Student: The target is a DUF7352 domain-containing protein from Kurthia, possibly just one domain: MKVYKYPVRVNTVETIDLPLGAKPLSIAFQYDKVYIYALVKPEEQKTASVQVIVAGTGDPLPEDIDTFTYLNTIQMFDQQWNLHGFYKK

The starting design is an 89-residue minibinder: SIVEKFKKAGEKFLKSALKELEEAKEEGENVEEKAEELQSELERFVGAFLKENYGDFHQNASGEEKDQILELYSEFYNGISEKAEELLQ

A model of the two together, with the target as the first chain:
């Protein structure tokens, strides 16, 4: 198993394809982008869709947010923009 | 607009950063390390800008402004990386 990173958009519910059986771990702001990090089997060639939302403090969330799994909160630009990561298989 | 003010201030930051990279190359300093320092300074510059111009960025910036700020930041970040690569070639 390895940890891979995948770029994600902010302020939208995004569907991304991850290797089958992948486990999302966290979000991070790195370089110039926000990423979701996931534990994956590098040899797995099948994919499954995962819904991701990265939203700022106070921003609206989908009505079904309680069905998502919270990952973590990150801080960008000297704490001026705090982002909260969620996913749903 | 605040986004236009950010663009102008960020372009000024970038111009100064590119000059510092050229000087680092001429003086035999580590250009890659200098670029990373400038990108860290860029992130802090953005934080200070957001605090000064929005106060509470979460509440006072629109979703469109947040998207535009992140896009411009990415352009400035990558401008530093591209210059550093050019100088090392």
């Amino acid at each position: 198993m390895k940890v891979y990173k995948y770029p994600v958009r902010v302020n939208t519910v995004e569907t991304i394809d991850l290797p089958l059986g992948a486990k999302p771990l966290s979000i991070a702001f790195q370089y110039d982008k926000v990423y979701i990090y996931a534990l994956v089997k590098p040899e797995e060639q099948k994919t499954a869709s995962v819904q991701v939302i990265v939203a700022g403090t106070g921003d609206p969330l989908p009505e079904d947010i309680d069905t998502f799994t919270y990952l973590n909160t990150i801080q960008m630009f000297d704490q001026q923009w705090n982002l909260h990561g969620f996913y749903k298989k | 607009s605040i986004v236009e003010k950010f663009k102008k201030a960020g372009e000024k930051f970038l111009k100064s950063a590119l000059k510092e990279l050229e000087e680092a190359k001429e003086e035999g300093e580590n250009v890659e390390e200098k670029a990373e320092e400038l990108q860290s300074e860029l992130e802090r510059f953005v934080g200070a800008f957001l605090k000064e111009n929005y106060g509470d960025f979460h509440q006072n910036a629109s979703g469109e402004e947040k998207d535009q700020i992140l896009e411009l930041y990415s352009e400035f970040y990558n401008g530093i990386s591209e210059k550093a690569e050019e100088l090392l070639q």

How does it sit?

Tutor: All structures and outcomes here are computed, not measured. The binder's second and third helices make the contacts. Its Glu43, Val46, Leu50 and Tyr73 gather around target Phe77, while Phe57, His58, Lys66 and Leu70 meet target Trp81. Lys66 also forms a salt bridge with target Asp59, and Ser74 and Asn78 hydrogen-bond to target Asp32.

Student: What does the binder mutant Glu43Val/Gly47His/Ser74Pro do?

Tutor: It gives a large predicted loss, with no reliable pose. Proline cannot keep serine's bond to target Asp32 and may distort the third helix, but no edit is isolated.

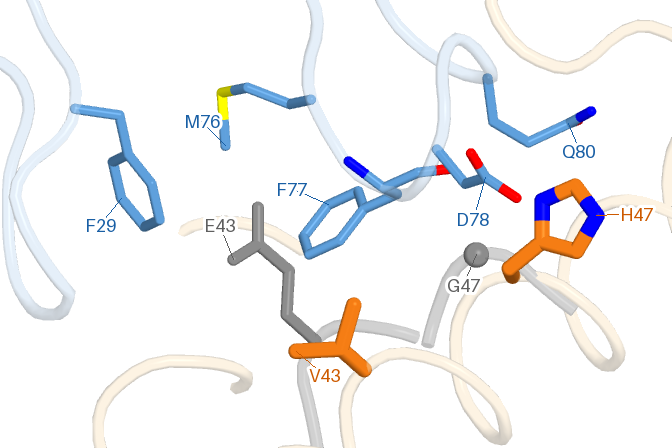
Gly47His and Glu43Val near target Phe77, Asp78 and Gln80, with old side chains gray, new ones orange and target residues blue. Throughout, dashed lines are the polar contacts of just the one model drawn; the description keeps to bonds found in a majority of the models.

Student: And Leu50Val/Leu70Gln/Tyr73Ser?

Tutor: It ranks far worse, and the pose shifts. Val50 loses target Phe77, while Gln70 puts a polar group against Phe77 and Trp81. Ser73 gives up tyrosine's packing and its hydrogen bond to the target's Tyr31 backbone.

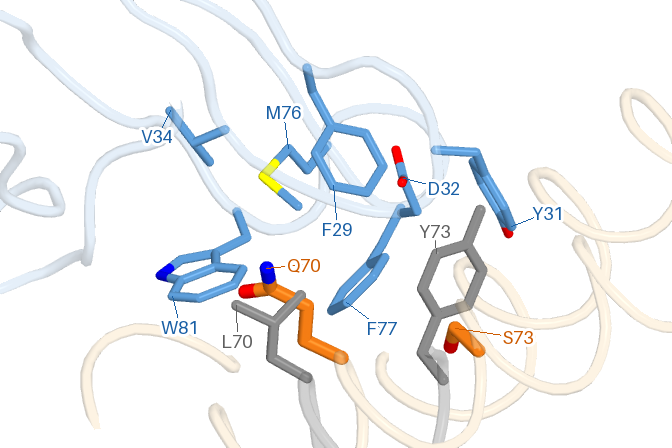
Leu70Gln and Tyr73Ser with target Tyr31, Phe77 and Trp81.

Student: Glu43Gln/Gly47Ile/Asn78Met?

Tutor: This is predicted to be strongly deleterious, leaving the placement uncertain. Isoleucine may crowd the target's Phe77 loop, and methionine lacks asparagine's donor for target Asp32.

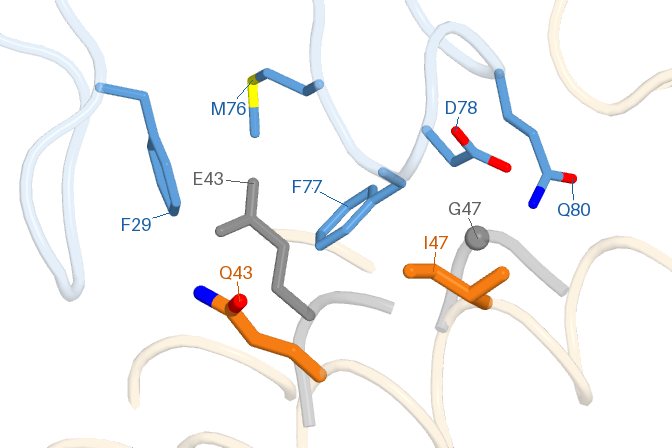
Gly47Ile and Glu43Gln near target Phe77, Asp78 and Gln80.

Student: What about Glu43Gln alone?

Tutor: It is predicted to be neutral. Glutamate packs against target Phe77, whereas glutamine merely grazes it. That points to the other edits in the previous mutant.

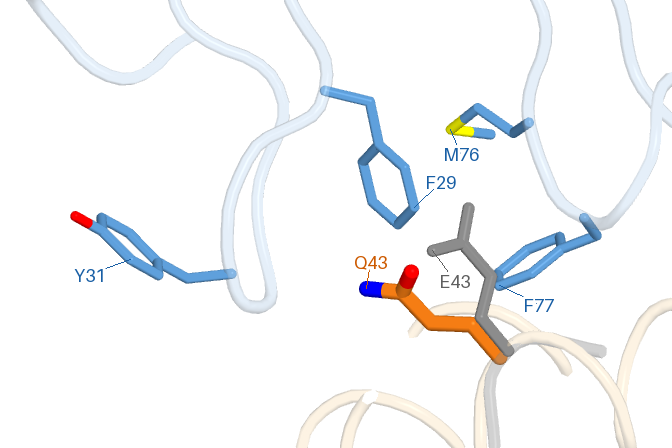
Glu43Gln beside target Phe29, Tyr31 and Phe77.

Student: Tyr73Met?

Tutor: The modelled interaction gets weaker. Methionine keeps target Phe77 but loses Phe29, Asp32 and the Tyr31 backbone bond. Binder Ser74, Tyr77 and Asn78 also release target Asp32, so position 73 may steady this edge.

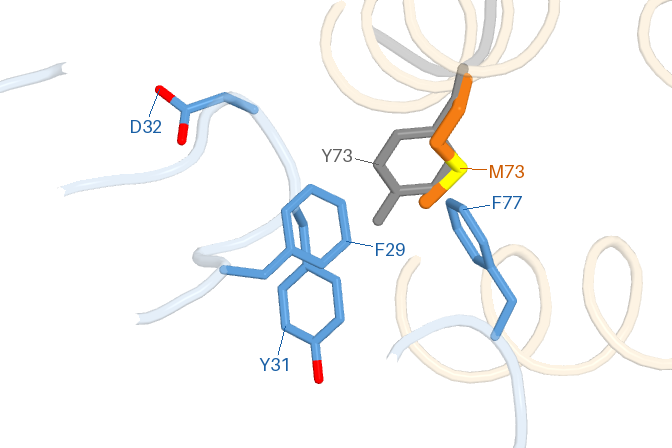
Tyr73Met with target Phe29, Tyr31, Asp32 and Phe77.

Student: Leu50Thr?

Tutor: It ranks worse, despite new contacts elsewhere. Threonine touches target Trp81 instead of Phe77 and Gln80, and probably fills this aromatic site less well than the larger, nonpolar leucine.

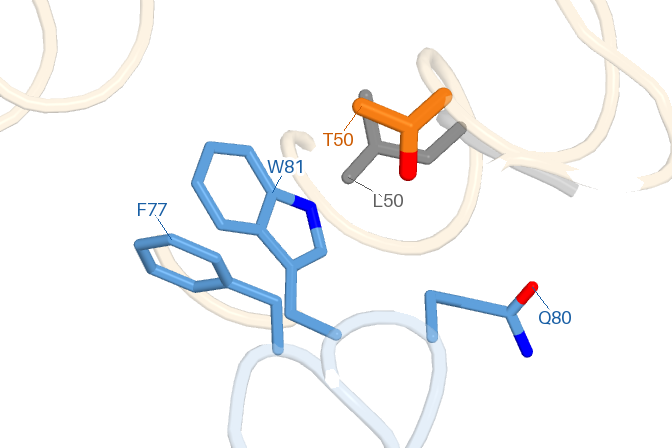
Leu50Thr with target Phe77, Gln80 and Trp81.

Student: Glu43Leu/Val46Glu/Leu50Gln?

Tutor: A large predicted loss follows, without a dependable pose. Val46 and Leu50 both cover target Phe77, and polar replacements plausibly suit that ring poorly.

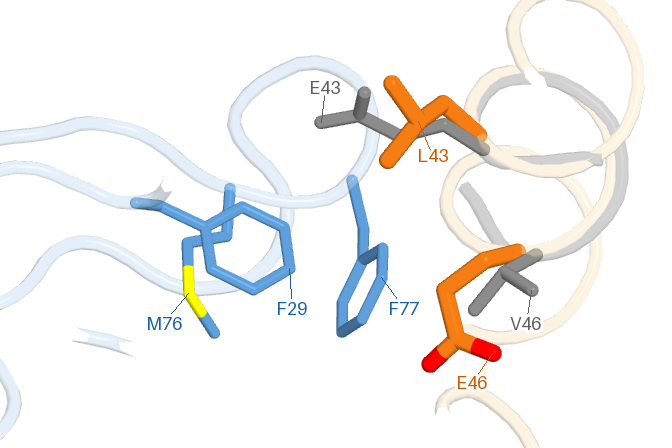
Glu43Leu and Val46Glu, overlaid on the earlier pose, near target Phe29, Met76 and Phe77.

Student: Asn78Asp?

Tutor: That is predicted to be deleterious. A hydrogen bond to target Asp32 gives way to neighboring negative charges, which likely repel.

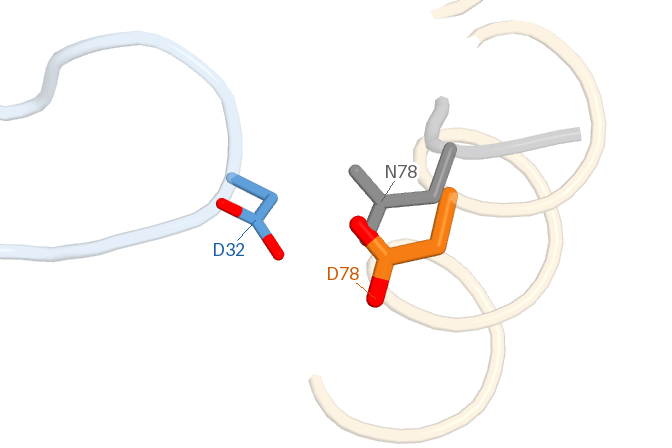
Asn78Asp beside target Asp32.

Student: Leu50Phe/Lys66Phe/Leu70Lys?

Tutor: It ranks far worse and has no trustworthy placement. The edits remove the partner for target Asp59, put charge where leucine meets Trp81 and enlarge binder position 50. Any could contribute.

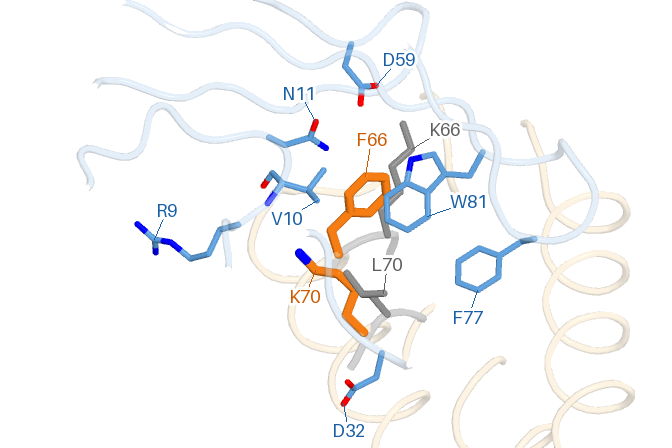
Leu70Lys and Lys66Phe near target Val10, Asp59 and Trp81.

Student: Arg44His?

Tutor: It gives a predicted gain and becomes the running best. Arginine has no lasting target contact, but histidine packs against target Asp78 and hydrogen-bonds to it. The shorter side chain may place its donor better, although binder Glu43 loosens from target Phe77.

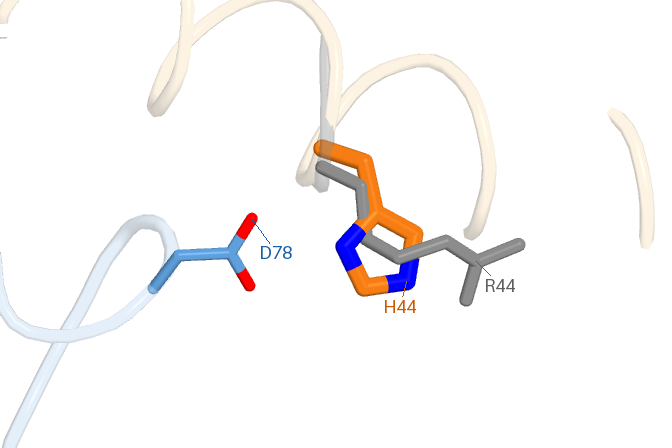
Arg44His beside target Asp78.

Student: With His44 kept, what does Glu43Gln do?

Tutor: The ranking is about unchanged, so Glu43 stays. Both side chains only brush target Phe77, suggesting the charge matters little here.

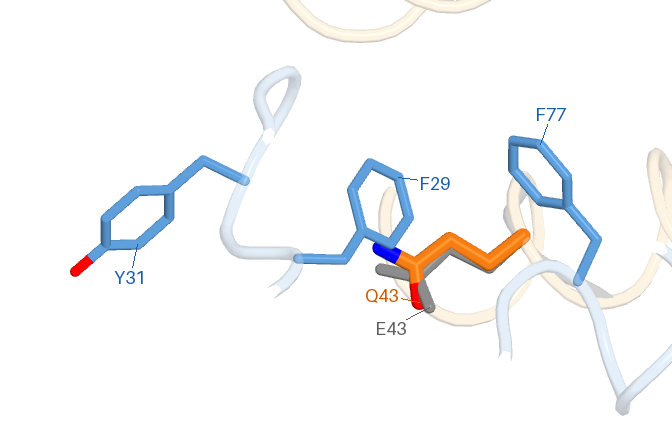
Glu43Gln near target Phe29, Tyr31 and Phe77.

Student: Lys51Gln/Gly55Thr/Tyr73Asn?

Tutor: The modelled interaction gets much stronger, and all three edits join His44 in the running best. Gln51 still packs against target Gln80, and Thr55 makes no steady contact. Asn73 loses target Phe29 and Asp32 but keeps Phe77 and the Tyr31 backbone bond, which serine and methionine lack. Binder Glu43 now packs against target Tyr31 and Phe77, while His44 and His58 shed some packing. A compact donor may suit position 73, but no edit can take sole credit.

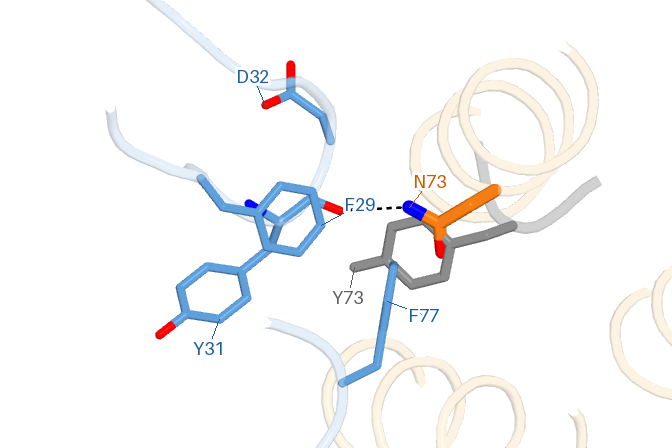
Tyr73Asn with target Phe29, Tyr31, Asp32 and Phe77.

Student: From there, Gly28Lys/Leu70Phe/Asn78Gln?

Tutor: It ranks worse. Lys28 stays off the interface, and Gln78 bonds to target Asp32. Phe70 trades target Phe77 for Phe29, Lys33, Val34 and Met76, while binder Asp67 loses its hold on target Arg9 and Val10.

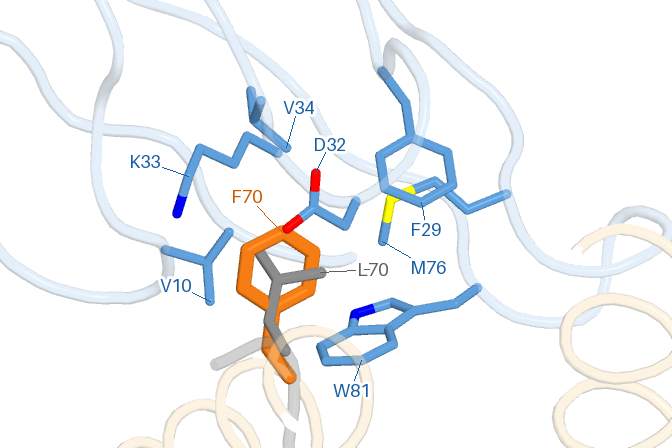
Leu70Phe among target Val10, Phe29, Val34, Met76 and Trp81.

Student: And Leu70Phe by itself?

Tutor: Alone, it brings a large predicted loss. The ring makes the same trade, touching more residues but leaving target Phe77. Leucine's shape may simply fit better, though the contacts don't explain so large a drop.

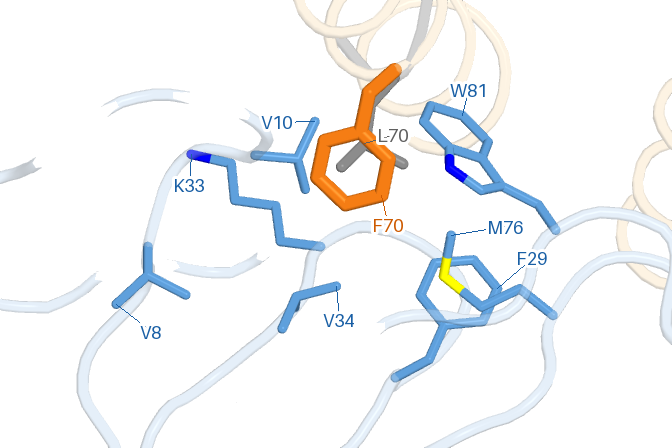
Leu70Phe with target Val10, Phe29, Lys33, Val34 and Trp81.

Student: Tyr77Phe on the binder?

Tutor: It is predicted to be neutral and is not kept. Either ring packs against target Tyr31 and Asp32, so the hydroxyl seems dispensable.

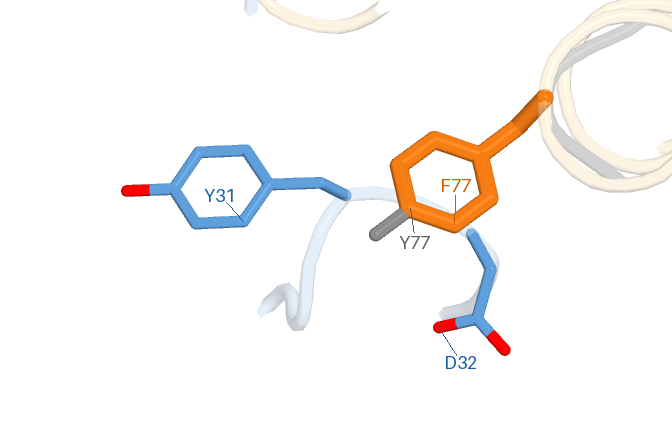
Tyr77Phe beside target Tyr31 and Asp32.

Student: Phe57Trp/Lys66Asn/Leu70Phe?

Tutor: The modelled interaction gets much weaker. Trp57 adds target Gln80, but Asn66 loses the Asp59 salt bridge. Leu70Phe is costly even alone, so the others are hard to judge.

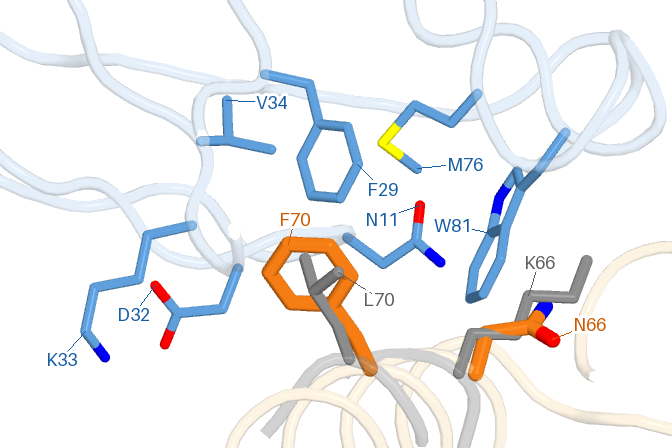
Leu70Phe and Lys66Asn near target Asn11, Phe29 and Trp81.

Student: His44Glu/Gly47Val/Lys66Ala?

Tutor: This ranks far worse. Val47 gains contacts with target Phe77, Asp78 and Gln80, but Glu44 loses the Asp78 hydrogen bond and Ala66 the Asp59 salt bridge. Abandoning both target acids may outweigh the packing.

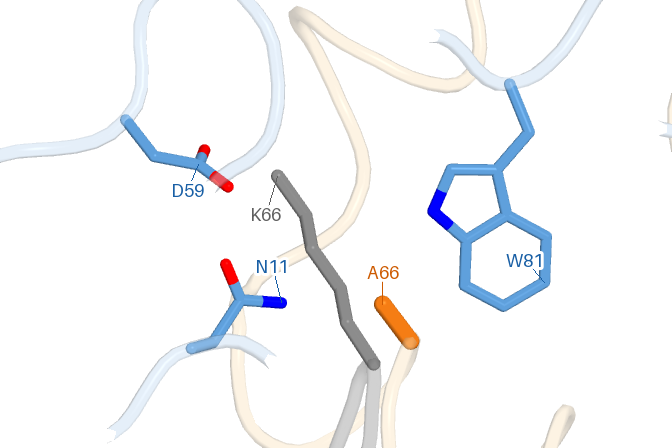
Lys66Ala with target Asn11, Asp59 and Trp81.

Student: Gly63Ala?

Tutor: It gives a predicted loss. Glycine skims target Val10 and Asn11, whereas alanine packs against Asn11. Even a methyl may crowd this approach.

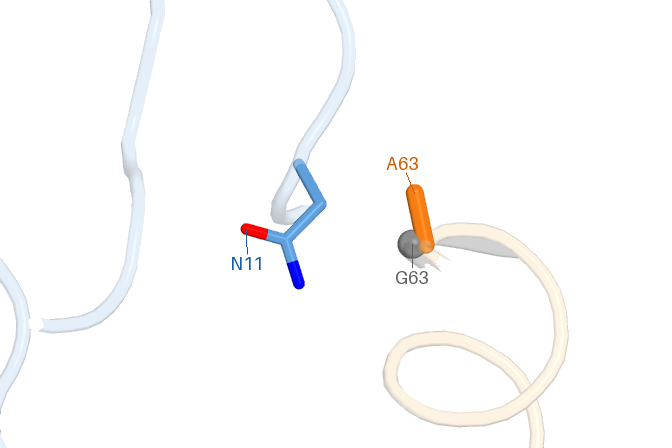
Gly63Ala beside target Asn11.

Student: Gln51Tyr/Phe57Met/His58Trp?

Tutor: The mutant is predicted to be deleterious. Tyr51 keeps target Gln80, but Met57 leaves Trp81. Trp58 reaches that ring while giving up histidine's bond to the target's Gln80 backbone. Either lost contact might matter.

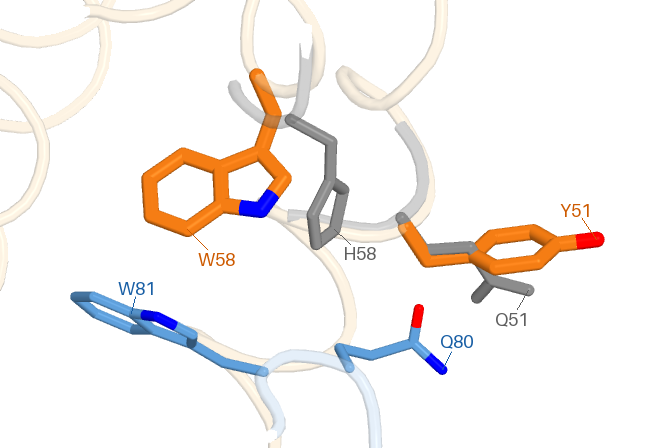
His58Trp and Gln51Tyr with target Gln80 and Trp81.

Student: Which design is best overall?

Tutor: Arg44His/Lys51Gln/Gly55Thr/Tyr73Asn ranks far better than the start and has a confidently predicted interface: SIVEKFKKAGEKFLKSALKELEEAKEEGENVEEKAEELQSELEHFVGAFLQENYTDFHQNASGEEKDQILELNSEFYNGISEKAEELLQ

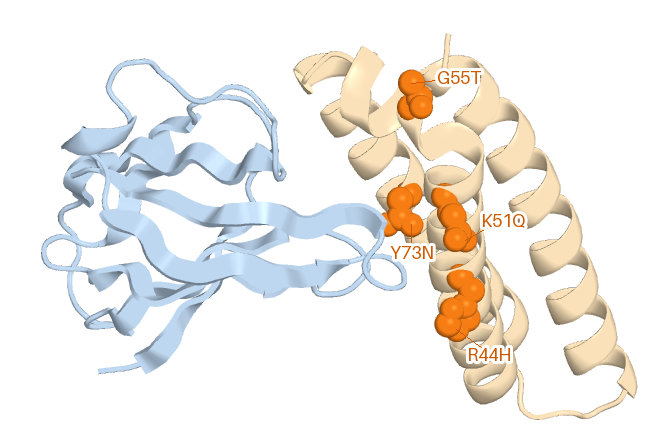
The final complex, with the target pale blue, the binder pale orange and changed side chains as orange spheres.

Student: So what does this target want?

Tutor: The predictions favor nonpolar cover for target Phe77 and Trp81, from binder Val46, Leu50, Phe57 and Leu70, with leucine preferred at 50 and 70. Around that core they favor polar partners: binder His44 for target Asp78, Asn73 for the Tyr31 backbone, His58 for the Gln80 backbone, Lys66 for Asp59 and Asp67 for Arg9. Only His44 among these is supported by an isolated gain.

Binder position 43 tolerates glutamine, and 77 accepts phenylalanine. The single edits argue against threonine at 50, alanine at 63, phenylalanine at 70, methionine at 73 and an acid at 78 facing target Asp32. Less certainly, they and the combined mutants favor keeping Gly47 small and the third helix free of proline.